# Shaping a minibinder against a plant ubiquitin-like protease domain

The target is a ubiquitin-like protease family profile domain-containing protein from Magnoliopsida, possibly a single domain of it. The binder is a 63-residue minibinder.

Target sequence: MLFGMMHIWESINGLRKIFKFYDPELLTVHGISDEEQSQSFDDAARRLANWLSLMNSNHQMFFIPWNIGMHWTLVVVAPKKIIHLNPLKGRPIPEEIEQMIGRAFMYIGDAHQYLGPWQGIAQANCPRQPKSQECGFYVLKYMTDIVARANPNRYIEDQKAFGGKKQYDPKTEILPLQRKWIEQLMAVIHGDD

Starting design: DDELEKLEKELFKYFKEFLFKLAKAYEENGSWDVTDDDDKKELEKTRDKLYELFDKIEKEIDS

Modelled complex:
Amino acid sequence: MLFGMMHIWESINGLRKIFKFYDPELLTVHGISDEEQSQSFDDAARRLANWLSLMNSNHQMFFIPWNIGMHWTLVVVAPKKIIHLNPLKGRPIPEEIEQMIGRAFMYIGDAHQYLGPWQGIAQANCPRQPKSQECGFYVLKYMTDIVARANPNRYIEDQKAFGGKKQYDPKTEILPLQRKWIEQLMAVIHGDD
Amino acid sequence: DDELEKLEKELFKYFKEFLFKLAKAYEENGSWDVTDDDDKKELEKTRDKLYELFDKIEKEIDS
Repeated sequence: MLFGMMHIWESINGLRKIFKFYDPELLTVHGISDEEQSQSFDDAARRLANWLSLMNSNHQMFFIPWNIGMHWTLVVVAPKKIIHLNPLKGRPIPEEIEQMIGRAFMYIGDAHQYLGPWQGIAQANCPRQPKSQECGFYVLKYMTDIVARANPNRYIEDQKAFGGKKQYDPKTEILPLQRKWIEQLMAVIHGDD
Repeated sequence: DDELEKLEKELFKYFKEFLFKLAKAYEENGSWDVTDDDDKKELEKTRDKLYELFDKIEKEIDS
């Protein structure tokens, strides 16, 4: 959806350089046979490991939009913290996500100054969609809200994550987000106007 | 039977169509400065449809 264009959105909005965004197409497992799929999974995990290893004093919050079964979720990686944000209520962390990130941490190793050893993924409180629907705009709204905070790590850290918000308002929060994305993209293709 | 749900699905469809057309125009031009008049018109038509859907959804929420 929009996640392949996050570099444009980052540039337009002048985001602080501490944020990095993964292209979710790099997470796709390909192949027909079990062996081809296993190799593709390992290749994806190695790419993810290389990318996560870029974490340093200047790049400290990494966003991974992640599609499982046509549902978008978000993984956020920060120093010694990995959280999963799911717009759908009551869902466990998908096994595929745990397996791929765990494999990536195996390749990173325990000595990375900022990532540290693999300790699993925590589910965080976040606004939930009232119905099972296309979740991409909720994931986009999560990232938009997080990057807007002076202290993004604190914003998503505890049971008061997202200020305790249970749901986004469709009229005042989701619809304006969608309008703004279209307006900003149109401004890019029309130049300075 | 849920008009809001129908409109939201239609919005998602046209939002994806807009992004696809934009990505295609970028690939053809090598930049986001889209100069082909037909490509601009296609993007503007999809944008206008999205604006219509934004307005319809807002009105449906209010009703």

Two binder helices, joined by a loop, lie against a mostly helical target surface. From helix 1, F12 and F15 meet target F137, while F18 and L22 lie over target L185 and its neighbors. Loop residue W32 reaches target M5, I8 and V188. Helix 2 runs from target H190 past I182 and L175 to K171, forming salt bridges from D55 and E58 to target R179 and from D62 to target K171.

All structures and binding effects described here are computed, not measured. Each mutant is compared with the template, the best design so far, and every substitution is in the binder.

## 1. F18L, L19I, L22M

This helix 1 mutant scores far below the template. F18 spans target I182, L185 and M186, whereas the smaller leucine keeps only L185. Position 19 moves from target L2 to M5, and M22 trades target M5 for V188. Lost aromatic coverage is a plausible cause, although the three substitutions cannot be separated here.

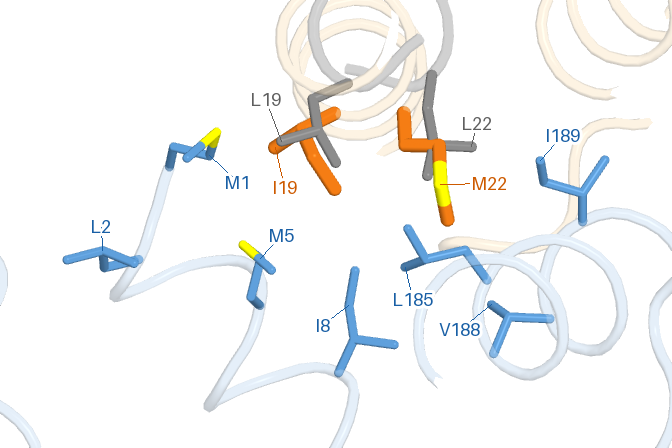
L19I and L22M near target L2, M5, L185, V188 and I189, with old side chains gray, new ones orange and target residues blue. Dashes in these pictures mark polar contacts in a single prediction; the text follows the consensus of the predictions, so the two can differ.

## 2. K40A, F54Y, D62E

These helix 2 substitutions are predicted to impair binding severely. The mutant cannot be placed reliably on the target, so only the old contacts offer clues. K40 has no stable partner, and glutamate preserves the charge with which D62 pairs with target K171. F54 nestles among target L175, Q178, R179 and I182, where an added hydroxyl may be hard to accommodate.

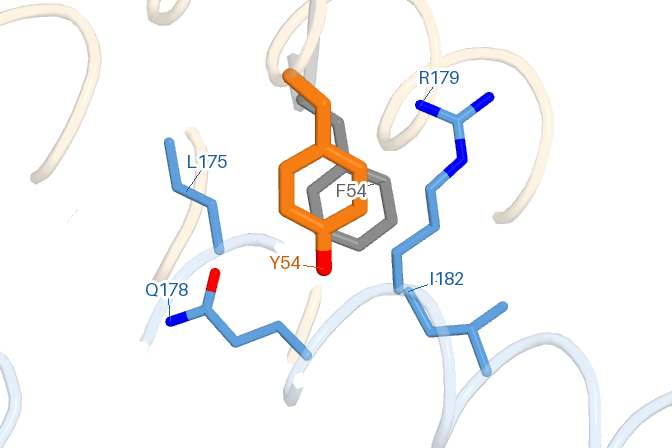
F54Y beside target L175, Q178, R179 and I182.

## 3. L19I, W32Y, D33R

The mutant ranks level with the template, which is retained. In the loop, Y32 gives up target M5 but keeps I8 and V188 and hydrogen-bonds to H7. R33 rests against target G191, where the aspartate only grazed I189. I19 exchanges target L2 for G4 and M5. Since L19I is tolerated here, F18L or L22M becomes the likelier liability in mutant 1.

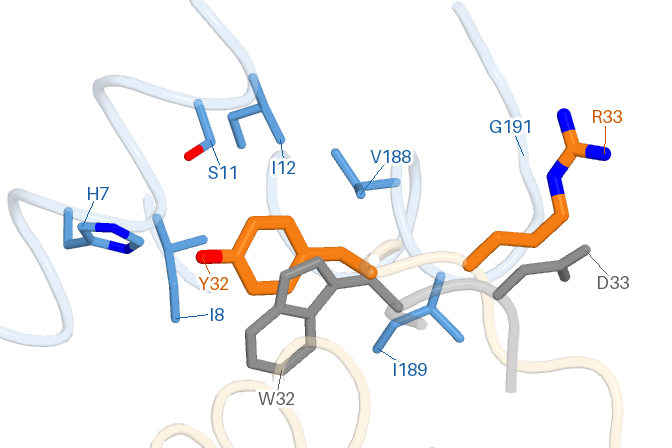
W32Y and D33R near target H7, I8, V188, I189 and G191.

## 4. F15K, F54L, D62Q

The combination is computed to be strongly unfavorable, and no dependable binding arrangement emerges. F15 normally lies against target F137, Q178 and I182, so lysine brings a charge into a largely nonpolar site, probably at considerable cost. The mutant also shrinks the side chain facing target L175 and removes the charge paired with target K171.

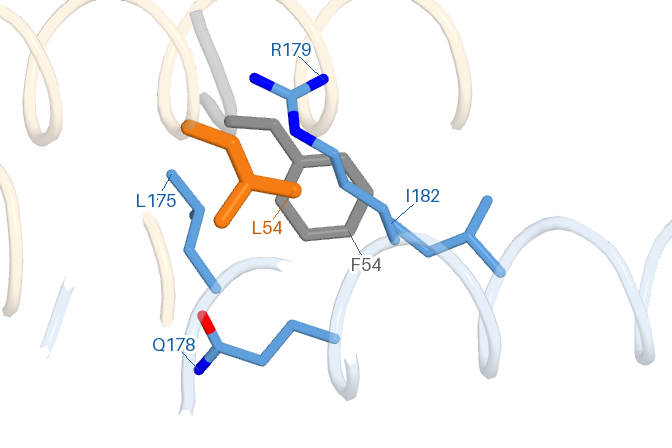
F54L with target L175, Q178, R179 and I182.

## 5. K9R, F12L, F15M

This set ranks far worse, and its position on the target is uncertain. K9 only brushes target Q133, and arginine keeps its charge. The larger change is the removal of both rings that meet target F137. Leucine and methionine remain hydrophobic, which suggests that this patch also needs the size or flat shape of phenylalanine.

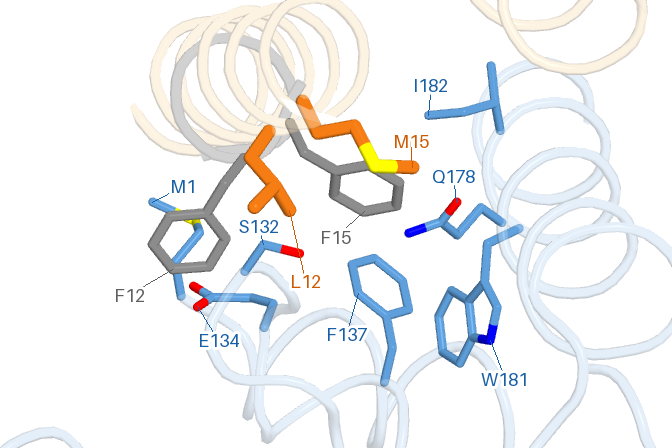
F12L and F15M near target E134, F137, Q178 and I182.

## 6. E44H, R47T, Y51L

Predicted binding falls sharply, leaving no trustworthy model of the complex. In the template, E44 hydrogen-bonds to target H190, R47 lies across target I182 and M186, and Y51 also covers I182. Arginine's long stem can serve as a nonpolar surface, so shortening it together with Y51 may leave this hydrophobic ridge uncovered.

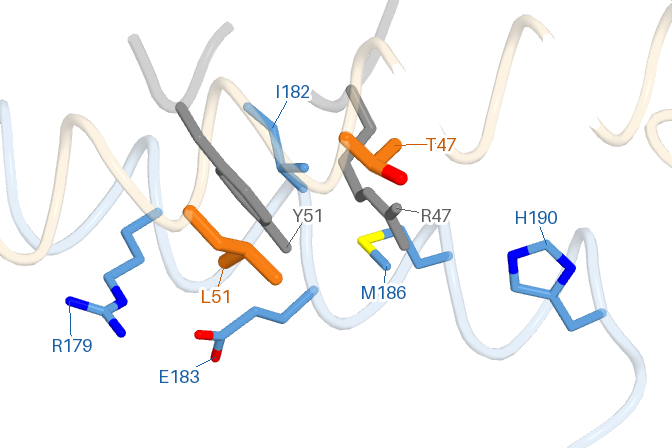
R47T and Y51L near target I182 and M186.

## 7. W32Y, F54L, I61L

The mutant scores below the template. L54 and L61 keep the partners of the residues they replace, but Y32 leaves target M5, I8 and V188 for F3. Elsewhere, F15 exchanges target Q178 for W181, F18 loses target I182, and E44 loses its hydrogen bond to target H190. The penalty may reflect this broader shift more than any one side chain.

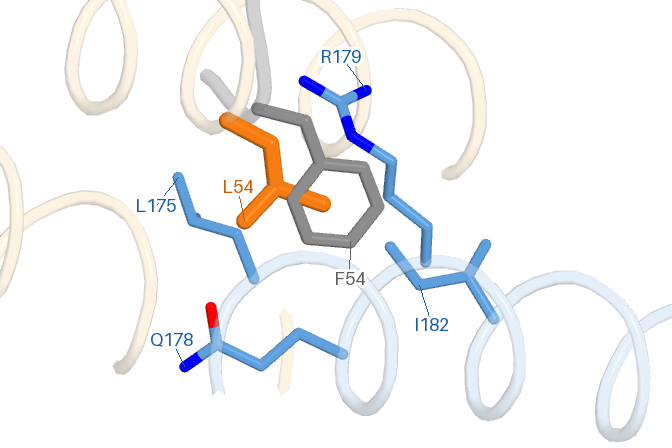
F54L among target L175, Q178, R179 and I182.

## 8. F15L, E44A, D62P

Together these are predicted to impair binding greatly, and the binder finds no well-defined placement. Alanine cannot make the E44 hydrogen bond to target H190, and proline removes the salt bridge to target K171 while potentially disturbing the helix end. Position 15 again loses its ring. Lysine, methionine and leucine there have now all accompanied large losses, though always alongside other substitutions.

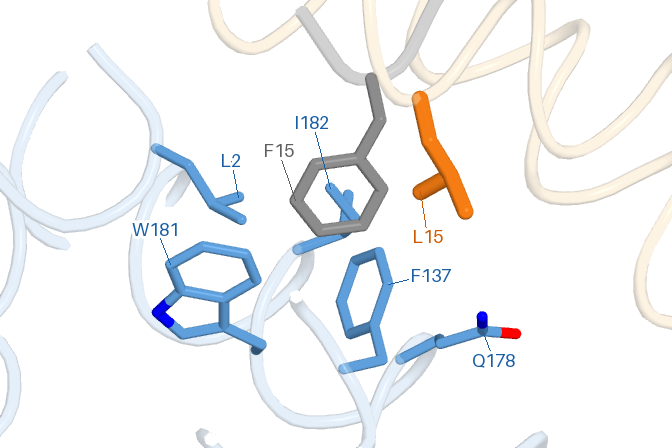
F15L near target F137, Q178, W181 and I182.

## 9. D33I, L50I, I61L

This mutant ranks better and becomes the template, carrying all three substitutions forward. D33 scarcely reaches target I189, whereas I33 settles against G191. I50 stays on target I182, and L61 on target P170 and K171. In helix 1, F15 and L19 gain target W181, and F18 gains target I189. Removing a charge beside a nonpolar patch and seating helix 1 more closely could both contribute.

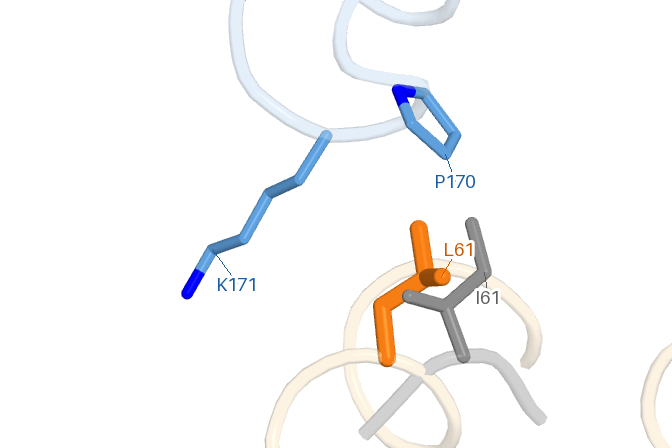
I61L beside target P170 and K171.

## 10. F12S, W32I, I33F

The result scores far below the new template. F12 contacts target Q133 and F137, but serine retains only a glancing touch on Q133. The loop actually adds contacts, with I32 on target F3 and V188 and F33 on target V188 and G191. These apparently cannot compensate for uncovering F137.

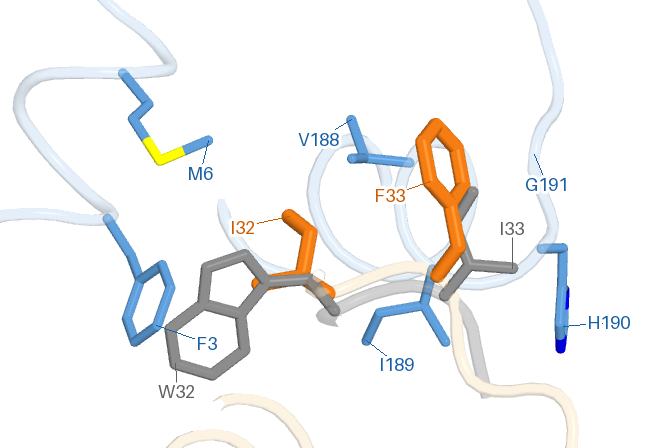
W32I and I33F near target F3, V188 and G191.

## 11. F18T, E44A, R47E

These substitutions are computed to be highly unfavorable, with no reliable docking. Threonine is too small to replace F18 across target L185, M186 and I189. R47E shortens another side chain on M186 and reverses its charge, while E44A removes the hydrogen bond to target H190. Stripping cover from M186 on both helices is a plausible explanation.

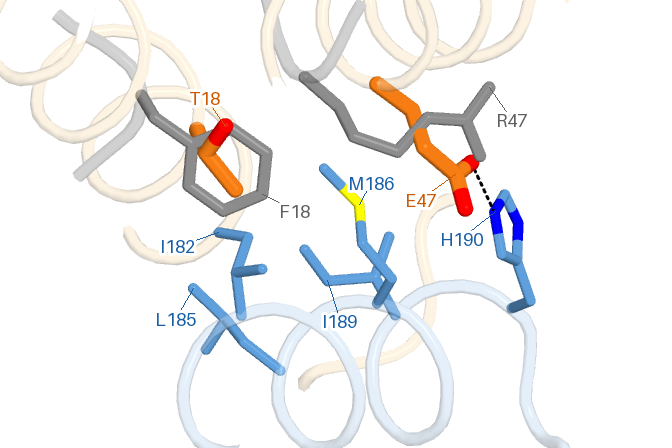
F18T and R47E near target L185, M186 and I189.

## 12. K40Q, E44N, R47V

The mutant ranks worse than the template. K40, which now lies against target H190, gives way to a glutamine with no lasting contact. N44 only skims target M186 and H190, without the glutamate's hydrogen bond. V47 still meets target M186, but binder L43 loses target I189. The shorter side chains seem to loosen this end of helix 2.

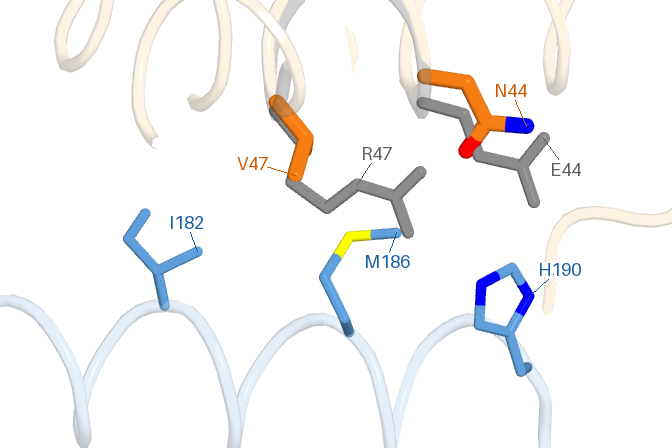
R47V and E44N near target I182, M186 and H190.

## 13. F12V, F54S, L61E

A large impairment of binding is predicted. V12 still touches target F137, though with a smaller side chain. S54 hydrogen-bonds to target R179 but abandons L175, Q178 and I182. E61 loses target P170 and hardly engages K171, despite their opposite charges. New polar contacts, including a salt bridge from binder K16 to target E134, appear to be poor payment for the lost nonpolar packing.

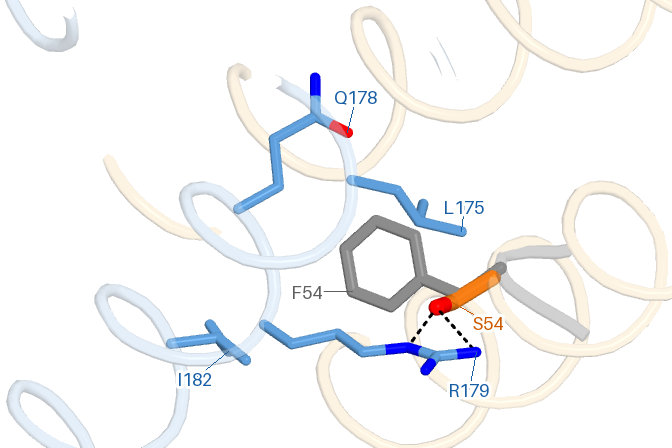
F54S facing target L175, Q178, R179 and I182.

## 14. E8Q, W32Y, F54L

This combination scores above the template and replaces it. E8 forms a salt bridge with target K131 but also sits near the like-charged E134. Neutral Q8 gives up both and hydrogen-bonds to target Q178. Y32 lies against target I8 and V188, where W32 had come to touch V188 and I189 only lightly. L54 loses target I182 but keeps L175, Q178 and R179, adding a backbone hydrogen bond with R179.

Binder L11, F12 and F15 gain target Q178, G136 and L185, respectively, while some contacts lapse, including the E44 hydrogen bond to target H190. W32Y and F54L also occur in the unfavorable mutant 7, so their value seems to depend on context. Relief of charge repulsion by E8Q may matter, but is not tested alone.

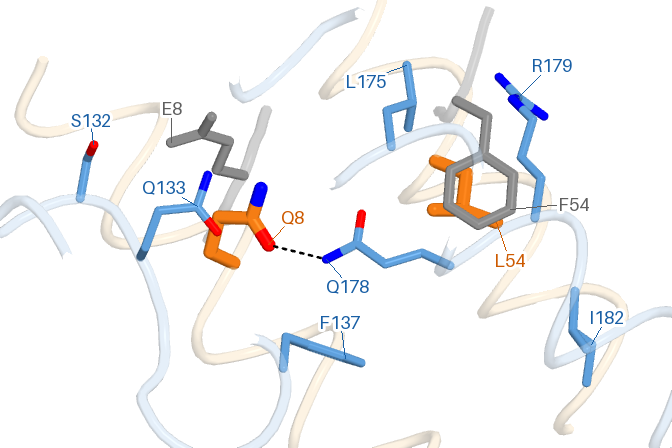
F54L and E8Q near target Q133, L175, Q178 and R179.

## 15. K16A, D37P, D62N

The mutant is predicted to improve binding, and all three substitutions are kept. The small A16 fits against target M1, which lysine only grazed. N62 replaces the salt bridge to target K171 with a hydrogen bond, so a charge appears unnecessary there. Position 37 has no consistent target contact before or after. Proline often suits the start of a helix and might steady helix 2, but the contacts cannot show this.

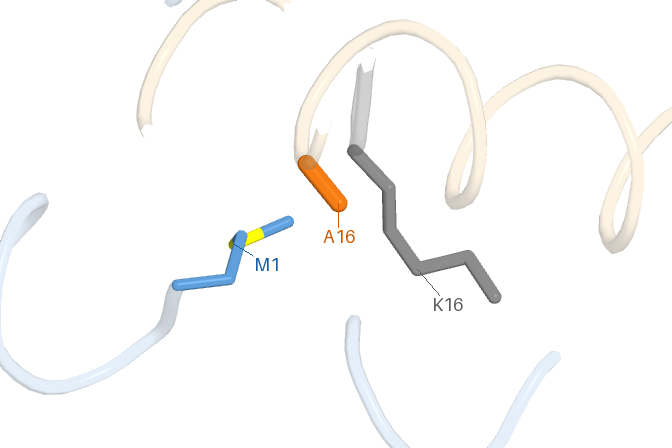
K16A beside target M1.

## The resulting design

Mutant 15 is the best design overall. It ranks far better than the start, with a confidently predicted interface, and carries E8Q, K16A, W32Y, D33I, D37P, L50I, F54L, I61L and D62N.

Final design: DDELEKLQKELFKYFAEFLFKLAKAYEENGSYIVTDPDDKKELEKTRDKIYELLDKIEKELNS

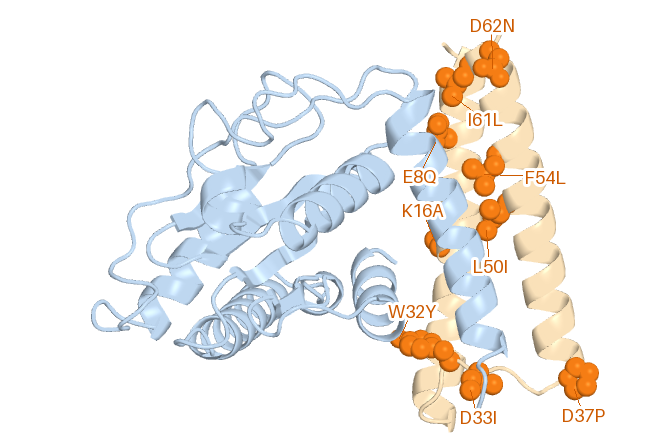
The final complex, with the target pale blue, the binder pale orange and side chains that differ from the start as orange spheres.

## What this target wants from a binder

Because the substitutions come in groups, preferences at single positions remain inferences. The predictions favor phenylalanine at binder positions 12, 15 and 18, covering target F137, W181, I182, L185 and M186. Every mutant that replaces one of them ranks far worse, even with another hydrophobic residue.

On helix 2, they favor keeping the long R47 and aromatic Y51 over target I182, with hydrophobic residues at 50, 54 and 61 along the stretch from I182 to P170. Phenylalanine or leucine can serve at 54, whereas tyrosine and serine appear only in much poorer mutants. D55 and E58 complement target R179, though neither is varied. In the loop, an aromatic residue at 32 and isoleucine at 33 suit the surface around target I8, V188 and G191.

At the edges, the favored design uses neutral residues: Q8 near target Q178, A16 against target M1 and N62 beside target K171. The predictions argue against shrinking the helix 1 aromatics, shortening the side chains around target M186 and H190 together, or trading nonpolar packing for charges and hydrogen bonds.